The target was the DUF4440 domain-containing protein from Pseudovibrio.

Target sequence: MLEILFSLEKQLLNPAARASAQQLEMMLHEDFIEIGASGRIYDRSQIINELLGSAADYPMRTLKDFRVRGLSGDLVQVFYDIAENGTRRSSIWKLEDSNWRIIFHQGTPTAL

Starting minibinder sequence: MSKEEELKKLAERLKKKYKNVFYFDSKNYPGVILIVGPKGVSIWILLSKDKNIFIDVFIMEIYKGIIKDTIQVIKNKKVSLKEAIKILEKYL

This is the structural model for those sequences.
């Protein structure tokens, strides 16, 4: 579980793995919400559009101290840091029919 | 047989042997095999648009249930399909 969720999170942050709208639609839950490090709120369609529009040029991001916390039998929260942009990240993944789907992501600037 | 069909057949064979094998296309790669091993190994076999095959191998540094970091032990190495299978079997 730890390794799988790490690989899925890294795929969403890696431009080479941001393949197609079909793949993103499989990974993002229909109720997906993101709160960006700026405080802006994004829904599923906005995130799909951003990932498709910017897929070519994001540098590989380093996920540090990646850990998981079970919230229920089918919900897992993950936490990690992205050193390159000084943010702390949390996501919630839901297991549906043997497929993990991200339902929530939040980035927070590290305290200054 | 096309390189894409060869890679897809390889992915189907690997799914019979390993638990976490994924096959998909991406914007930059018409064919991708991702294998996530139980011991913190991830392997990427990437078919480029110009029909070259590349392999990446990552090792997750796990301490007390936390992935502290990753180390890339093979970085974007151009390989044949036979070489990719040998590398895959070495790490899995």
């Amino acid at each position: 579980m730890l390794e799988i969720l790490f690989s899925l999170e890294k795929q969403l942050l890696n431009p080479a793995a941001r393949a197609s709208a079909q793949q993103l639609e499989m990974m993002l839950h229909e109720d997906f919400i993101e709160i960006g490090a700026s405080g802006r709120i994004y829904d599923r369609s906005q995130i799909i559009n951003e990932l498709l529009g910017s897929a070519a040029d994001y540098p590989m991001r380093t996920l540090k101290d990646f850990r998981v916390r079970g919230l229920s039998g089918d919900l897992v929260q993950v936490f990690y840091d992205i050193a390159e942009n000084g943010t702390r990240r949390s996501s919630i993944w839901k297991l549906e029919d043997s497929n993990w789907r991200i339902i929530f992501h939040q980035g927070t600037p590290t305290a200054l | 047989m096309s390189k894409e069909e060869e890679l897809k057949k390889l992915a189907e064979r690997l799914k019979k042997k390993y638990k976490n094998v994924f096959y998909f296309d991406s914007k930059n790669y018409p064919g991708v095999i991702l294998i996530v091993g139980p011991k913190g190994v991830s392997i990427w076999i990437l078919l480029s648009k110009d029909k070259n095959i590349f392999i990446d191998v990552f090792i997750m540094e796990i301490y007390k249930g936390i992935i502290k970091d990753t180390i890339q032990v093979i970085k974007n190495k151009k390989v044949s399909l036979k070489e990719a299978i040998k590398i895959l079997e070495k790490y899995l």

All structures and binding outcomes described here were computed, and none was measured.

## Mutant 1: P38V/I67K/D69H

The binder mutant P38V/I67K/D69H ranked far worse than the starting design, the first baseline. Binder I67 had rested against target L2, F6 and F66, while binder D69 formed a salt bridge with target K64 and binder P38 grazed target E3. The mutant could not be placed reliably. A charge among hydrophobic side chains and the loss of an ion pair were both plausible causes.

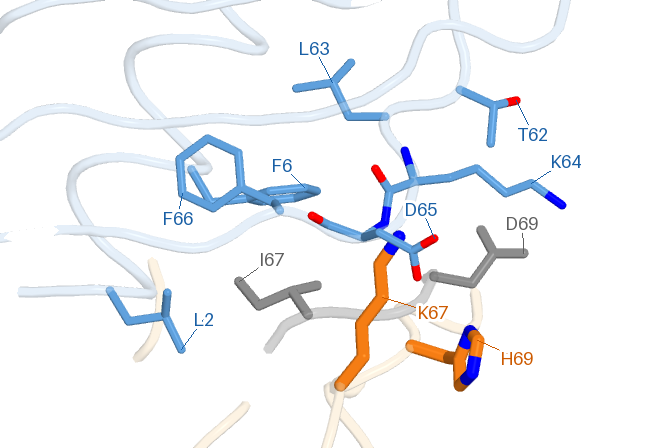
I67K/D69H overlaid on the baseline pose near target L2, F6, K64 and F66, with old side chains gray, new ones orange and target residues blue. These views use one predicted model apiece and draw its polar contacts as dashes; only those that persist from model to model count as bonds in the text.

## Mutant 2: D25E/P38V/I66V

Computed binding fell sharply with D25E/P38V/I66V. Binder I66 had lain against target D65 and R67, whereas the other two positions scarcely reached the target. No dependable pose emerged, leaving it unclear whether the shorter side chain or the altered loops mattered more.

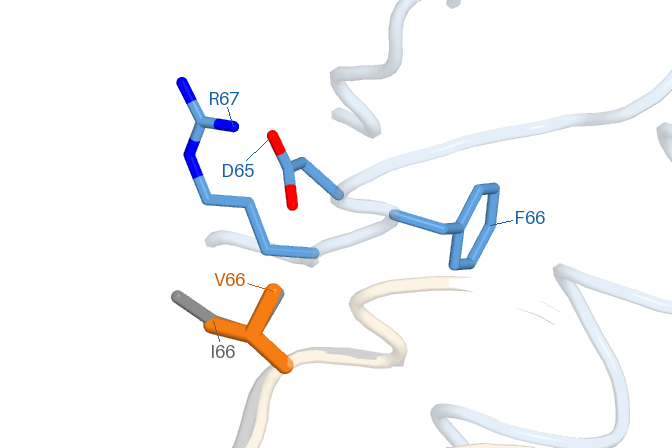
I66V beside target D65, F66 and R67.

## Mutant 3: I66E

I66E alone was strongly disfavored by the calculation. It put a carboxylate where isoleucine had met target D65 and R67. The resulting pose was uncertain, but repulsion from the aspartate may have outweighed any attraction to the arginine.

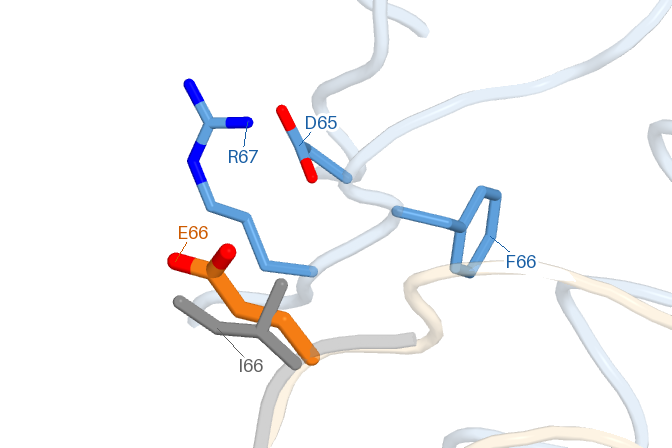
I66E beside target D65, F66 and R67.

## Mutant 4: I59L

I59L left the ranking essentially unchanged and was not kept. Neither isomer made a consistent target contact. Elsewhere, binder D25 gained a hydrogen bond to target S20, and binder K27 a backbone hydrogen bond with target R18, without evident benefit.

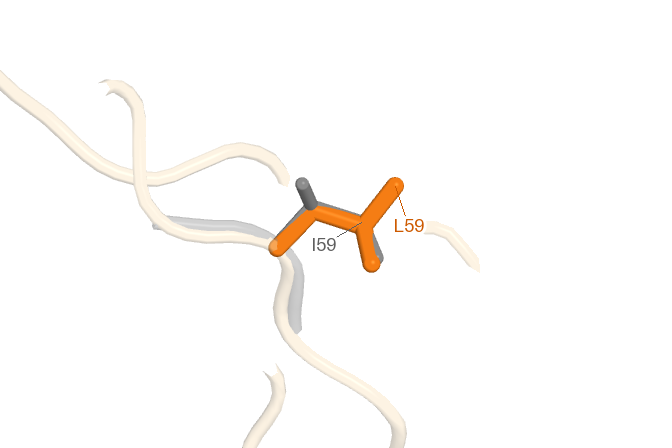
I59L, with no target residue near enough to be drawn.

## Mutant 5: S26W/T70V

The pair S26W/T70V ranked much worse. Binder S26 had touched target A19 from a loop, and binder T70 had leaned on target F6. Tryptophan may have been too bulky for the serine's place, although without a credible pose or separate substitutions the cause stayed unresolved.

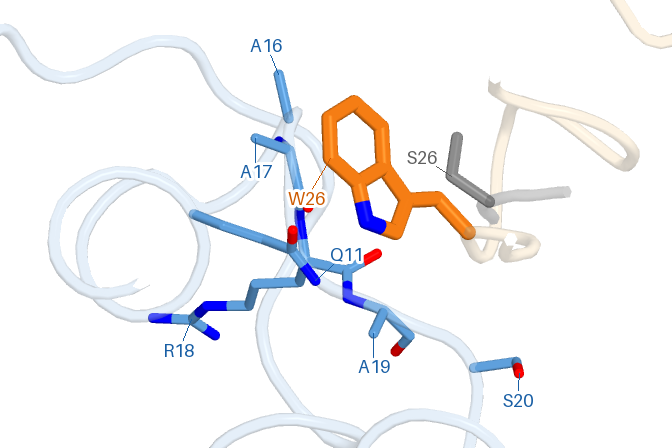
S26W near target Q11 and the stretch from A16 to S20.

## Mutant 6: S42E/G65N

With S42E/G65N, computed binding went up greatly, and the mutant became the baseline. Binder S42, on the third strand, had lacked a stable partner. The longer glutamate hydrogen-bonded to target S7 and formed a salt bridge with target K10, which lay about a helical turn apart. Binder F22 also gained contact with target I4. Binder N65, like the glycine before it, only brushed target L2, F66 and R67. The contacts thus suggested the glutamate as the source of the gain, though it was not tested alone.

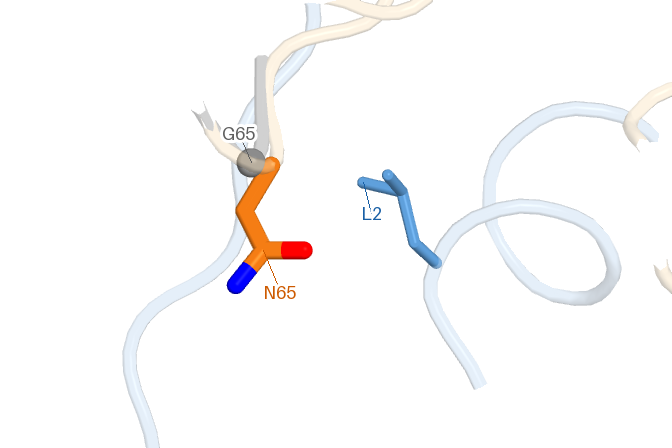
G65N near target L2.

## Mutant 7: K27S/N65F/I67G

The calculation heavily disfavored K27S/N65F/I67G. In the baseline, binder K27 had paired with target D57, binder N65 was peripheral, and binder I67 covered target L2, F6 and F66 while bonding to the backbone of target D65 and F66. The mutant had no well-defined pose. Glycine offers no side chain and tends to loosen a strand, making it a likely contributor.

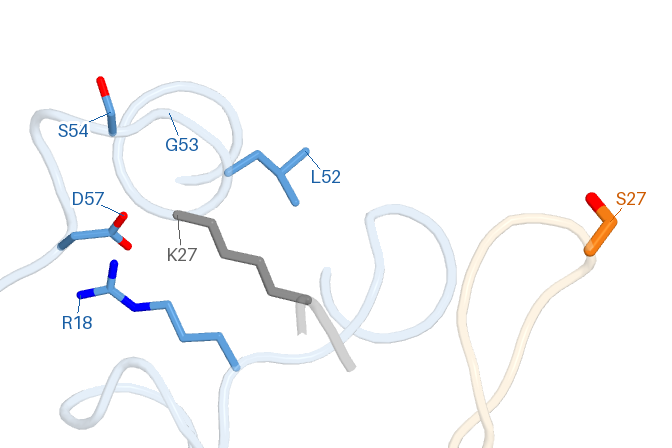
K27S overlaid on the baseline pose near target R18, L52, S54 and D57.

## Mutant 8: K27L

K27L ranked about level with the baseline, which was retained. The salt bridge to target D57 gave way to glancing contacts with target A16, A19, L52 and A55. That ion pair therefore appeared dispensable, as charge pairs on flexible loops often are.

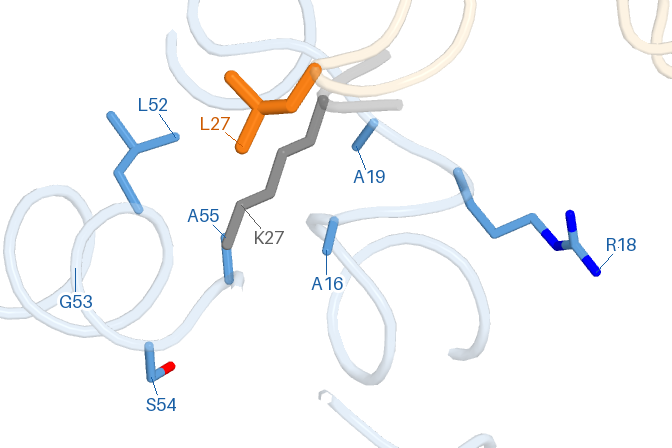
K27L near target A16, A19, L52 and A55.

## Mutant 9: T70E

T70E ranked better and joined S42E/G65N in the baseline. Threonine had contacted target F6, and glutamate preserved that contact while reaching target K10 to form a salt bridge. The site seemed to suit both parts of the side chain, with an aromatic ring for its methylenes and an amine for its carboxylate.

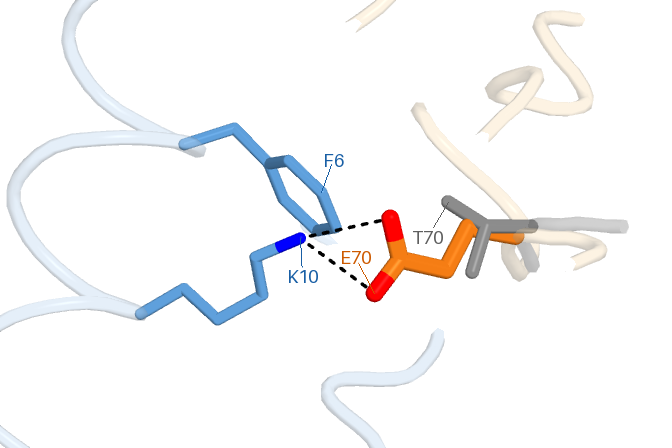
T70E with target F6 and K10.

## Mutant 10: D25E/K68M

D25E/K68M sent computed binding steeply down. Binder D25 had shared a backbone hydrogen bond with target S20, and binder K68 had held target D65 through both the backbone and a salt bridge. Methionine could not supply that charge, a possible reason for the decline, but the pose was unreliable and the loop substitution may also have contributed.

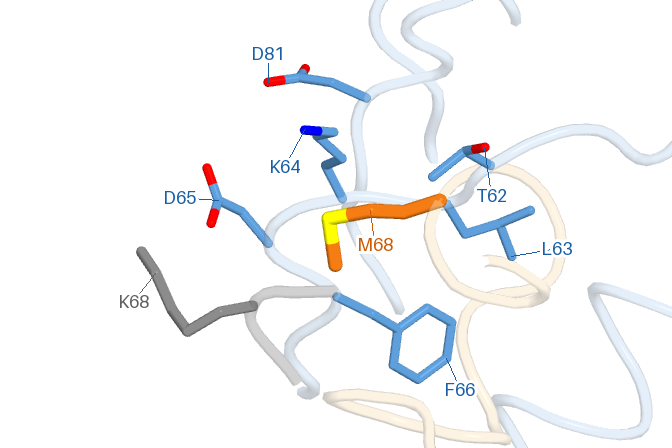
K68M overlaid on the baseline pose near target K64, D65, F66 and D81.

## Mutant 11: L34H/E42D/M60L

L34H/E42D/M60L ranked far below the baseline. The binder adopted a different pose, with its H34 against target V68, its D42 against target L2 and its L60 without a regular partner. The links from binder E42 to target S7 and K10 were gone. Aspartate may have been too short to maintain them, but the rearrangement could not be assigned to one substitution.

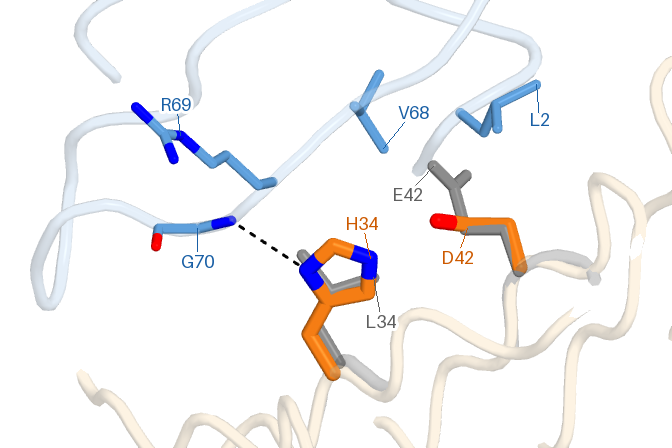
L34H/E42D near target L2, V68, R69 and G70, with the old binder overlaid on the new pose.

## Mutant 12: M60V

Computed binding dropped markedly with M60V in the binder. Methionine had touched target E3 and F6, valine retained only the latter, and binder F24 lost contact with target A19. A short, β-branched side chain probably filled the space beside target F6 less well.

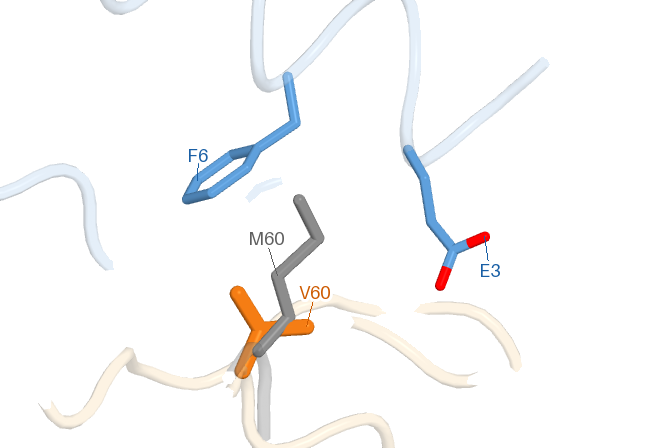
Binder M60V with target E3 and F6.

## Mutant 13: V36Y/F58L/E70R

V36Y/F58L/E70R was strongly disfavored by the calculation. Binder V36 had fitted against target E3, I4 and S7, binder F58 had skimmed target K10 and M60, and binder E70 had paired with target K10. No trustworthy pose was obtained. Tyrosine may have crowded the helix, and arginine may have repelled the lysine that glutamate had attracted.

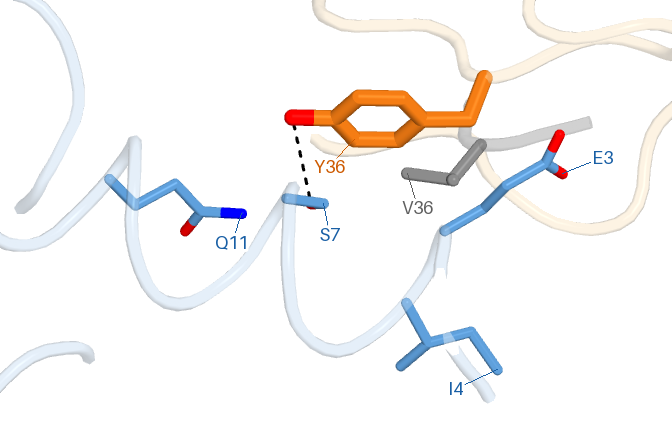
V36Y near target E3, I4, S7 and Q11.

## Mutant 14: G37R/G40N

The ranking became much worse with G37R/G40N. Both glycines had lain just within reach of target E3. Binder R37 formed a salt bridge with it, but the pose shifted, binder N40 found no lasting partner, and binder N20, F24 and V36 parted from target I4, Q23 and E3, respectively. The new ion pair apparently could not make up for the close fit that the glycines had allowed.

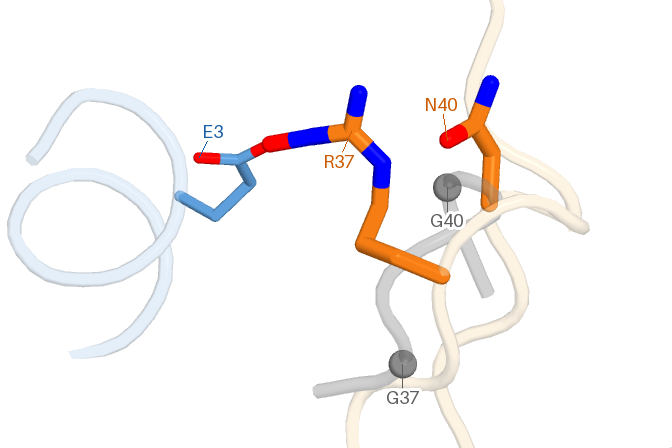
G37R/G40N near target E3, with the old binder overlaid on the new pose.

## Mutant 15: E42Q/F58E

E42Q/F58E lowered computed binding by a wide margin. It neutralized a partner of target K10 and put an acid in place of an aromatic ring near target M60. Either change could have been costly, and the modelled complex was too uncertain to distinguish them.

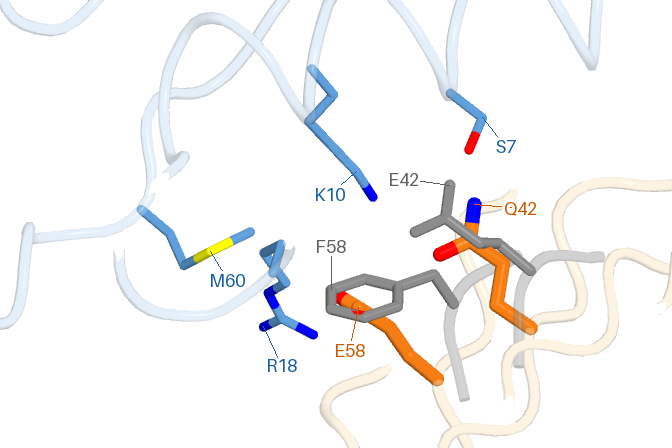
E42Q/F58E overlaid on the baseline pose near target S7, K10, R18 and M60.

## Mutant 16: D69I

On its own, D69I ranked far worse. Aspartate had formed a salt bridge with target K64, whereas isoleucine made no persistent contact. The binder shifted, separating its N20 from target I4 and its F24 from target A19. This ion pair seemed to help position the whole interface.

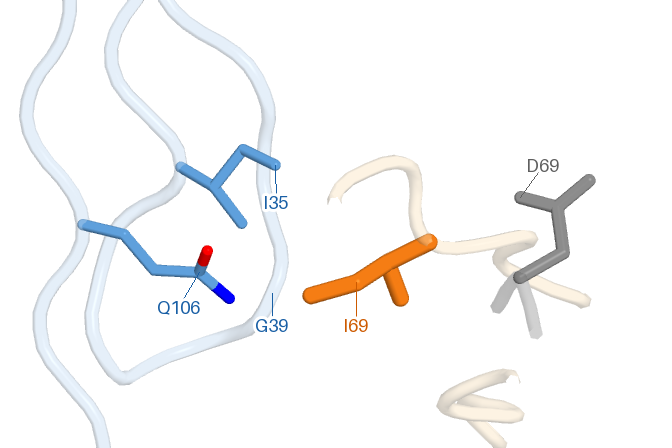
D69I with target I35, G39 and Q106, the old binder overlaid on the new pose.

## Mutant 17: D25A/I67L

The calculation disfavored D25A/I67L by a large margin. Binder L67 still met target L2, F6 and F66 and kept the backbone bond to that last residue, but lost the one to target D65. In the shifted pose, binder A25 lacked the backbone bond to target S20, and binder F24 left target A19. Preserving hydrophobic contact was apparently not enough, though either substitution could have disturbed the backbone pairing.

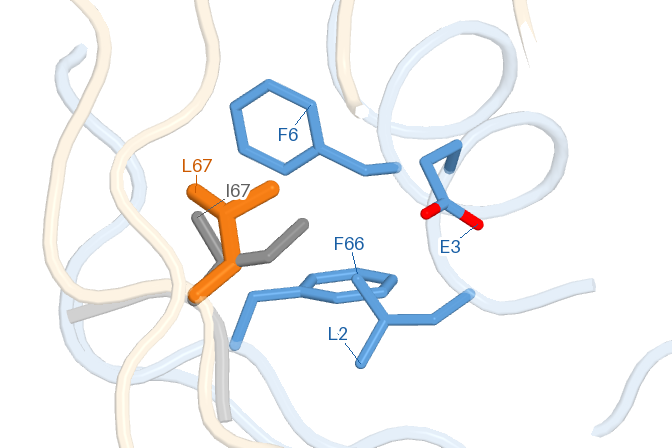
I67L among target L2, E3, F6 and F66.

## Mutant 18: L34N/M60L/I66R

L34N/M60L/I66R was favored by the calculation and became the baseline. Binder L34 had only grazed target S7 and Q11, whereas the asparagine amide hydrogen-bonded to both. Binder R66 kept isoleucine's contacts and added a salt bridge to target D65, despite the like charge of target R67 nearby. Binder L60 retained target F6 but not E3, as valine had, suggesting that valine's difficulty lay in its size or shape.

Elsewhere, binder N20 gained hydrogen bonds to target S7 and the backbone of target E3, and binder F22 settled against target S7. Binder E42 lost its hydrogen bond to that serine, and binder V36 and I62 lost contact with target I4 and E3, respectively. The new polar interactions plausibly outweighed these losses, but no single substitution could be credited.

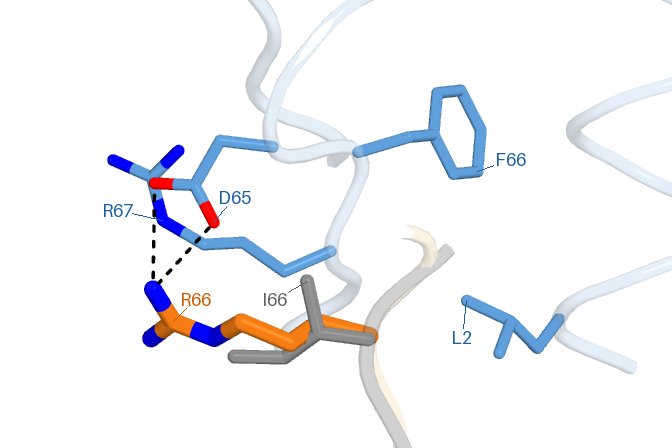
I66R near target L2, D65, F66 and R67.

## The final design and the target's preferences

The best design was mutant 18, which carried L34N/S42E/M60L/G65N/I66R/T70E. It ranked far better than the start, and its interface was predicted with confidence.

Final sequence: MSKEEELKKLAERLKKKYKNVFYFDSKNYPGVINIVGPKGVEIWILLSKDKNIFIDVFILEIYKNRIKDEIQVIKNKKVSLKEAIKILEKYL

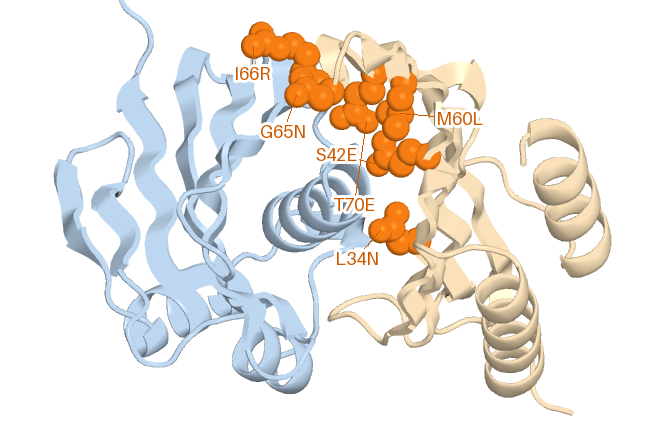
The final complex, with the target pale blue, the binder pale orange and side chains that differ from the start as orange spheres.

The predictions favored a binder strand paired, through the backbone of its I67 and K68, with target D65 and F66. Hydrophobic side chains lay alongside, with binder I67 against target L2 and F6, and leucine or methionine at binder position 60 against the same ring. Around them, the favored charges complemented the target: binder E42 and E70 for target K10, binder D69 for target K64, and binder R66 for target D65.

Along the target helix, the best-ranked design used the amides of binder N20 and N34 for hydrogen bonds around target S7 and Q11, and a compact binder V36 against target E3. Binder aromatics extended the surface, with F22 on target S7 and L8, F24 on target Q11, A19 and Q23, and W44 and F58 on target M60. Binder positions 27 and 59 tolerated leucine.

The predictions argued most directly against glutamate at binder position 66, valine at 60 and isoleucine in place of the acid at 69. Less directly, since these changes came in combinations, they disfavored replacing binder I67 or K68, giving up glutamate at binder positions 42 or 70, and adding bulk at binder positions 26, 36, 37 or 40.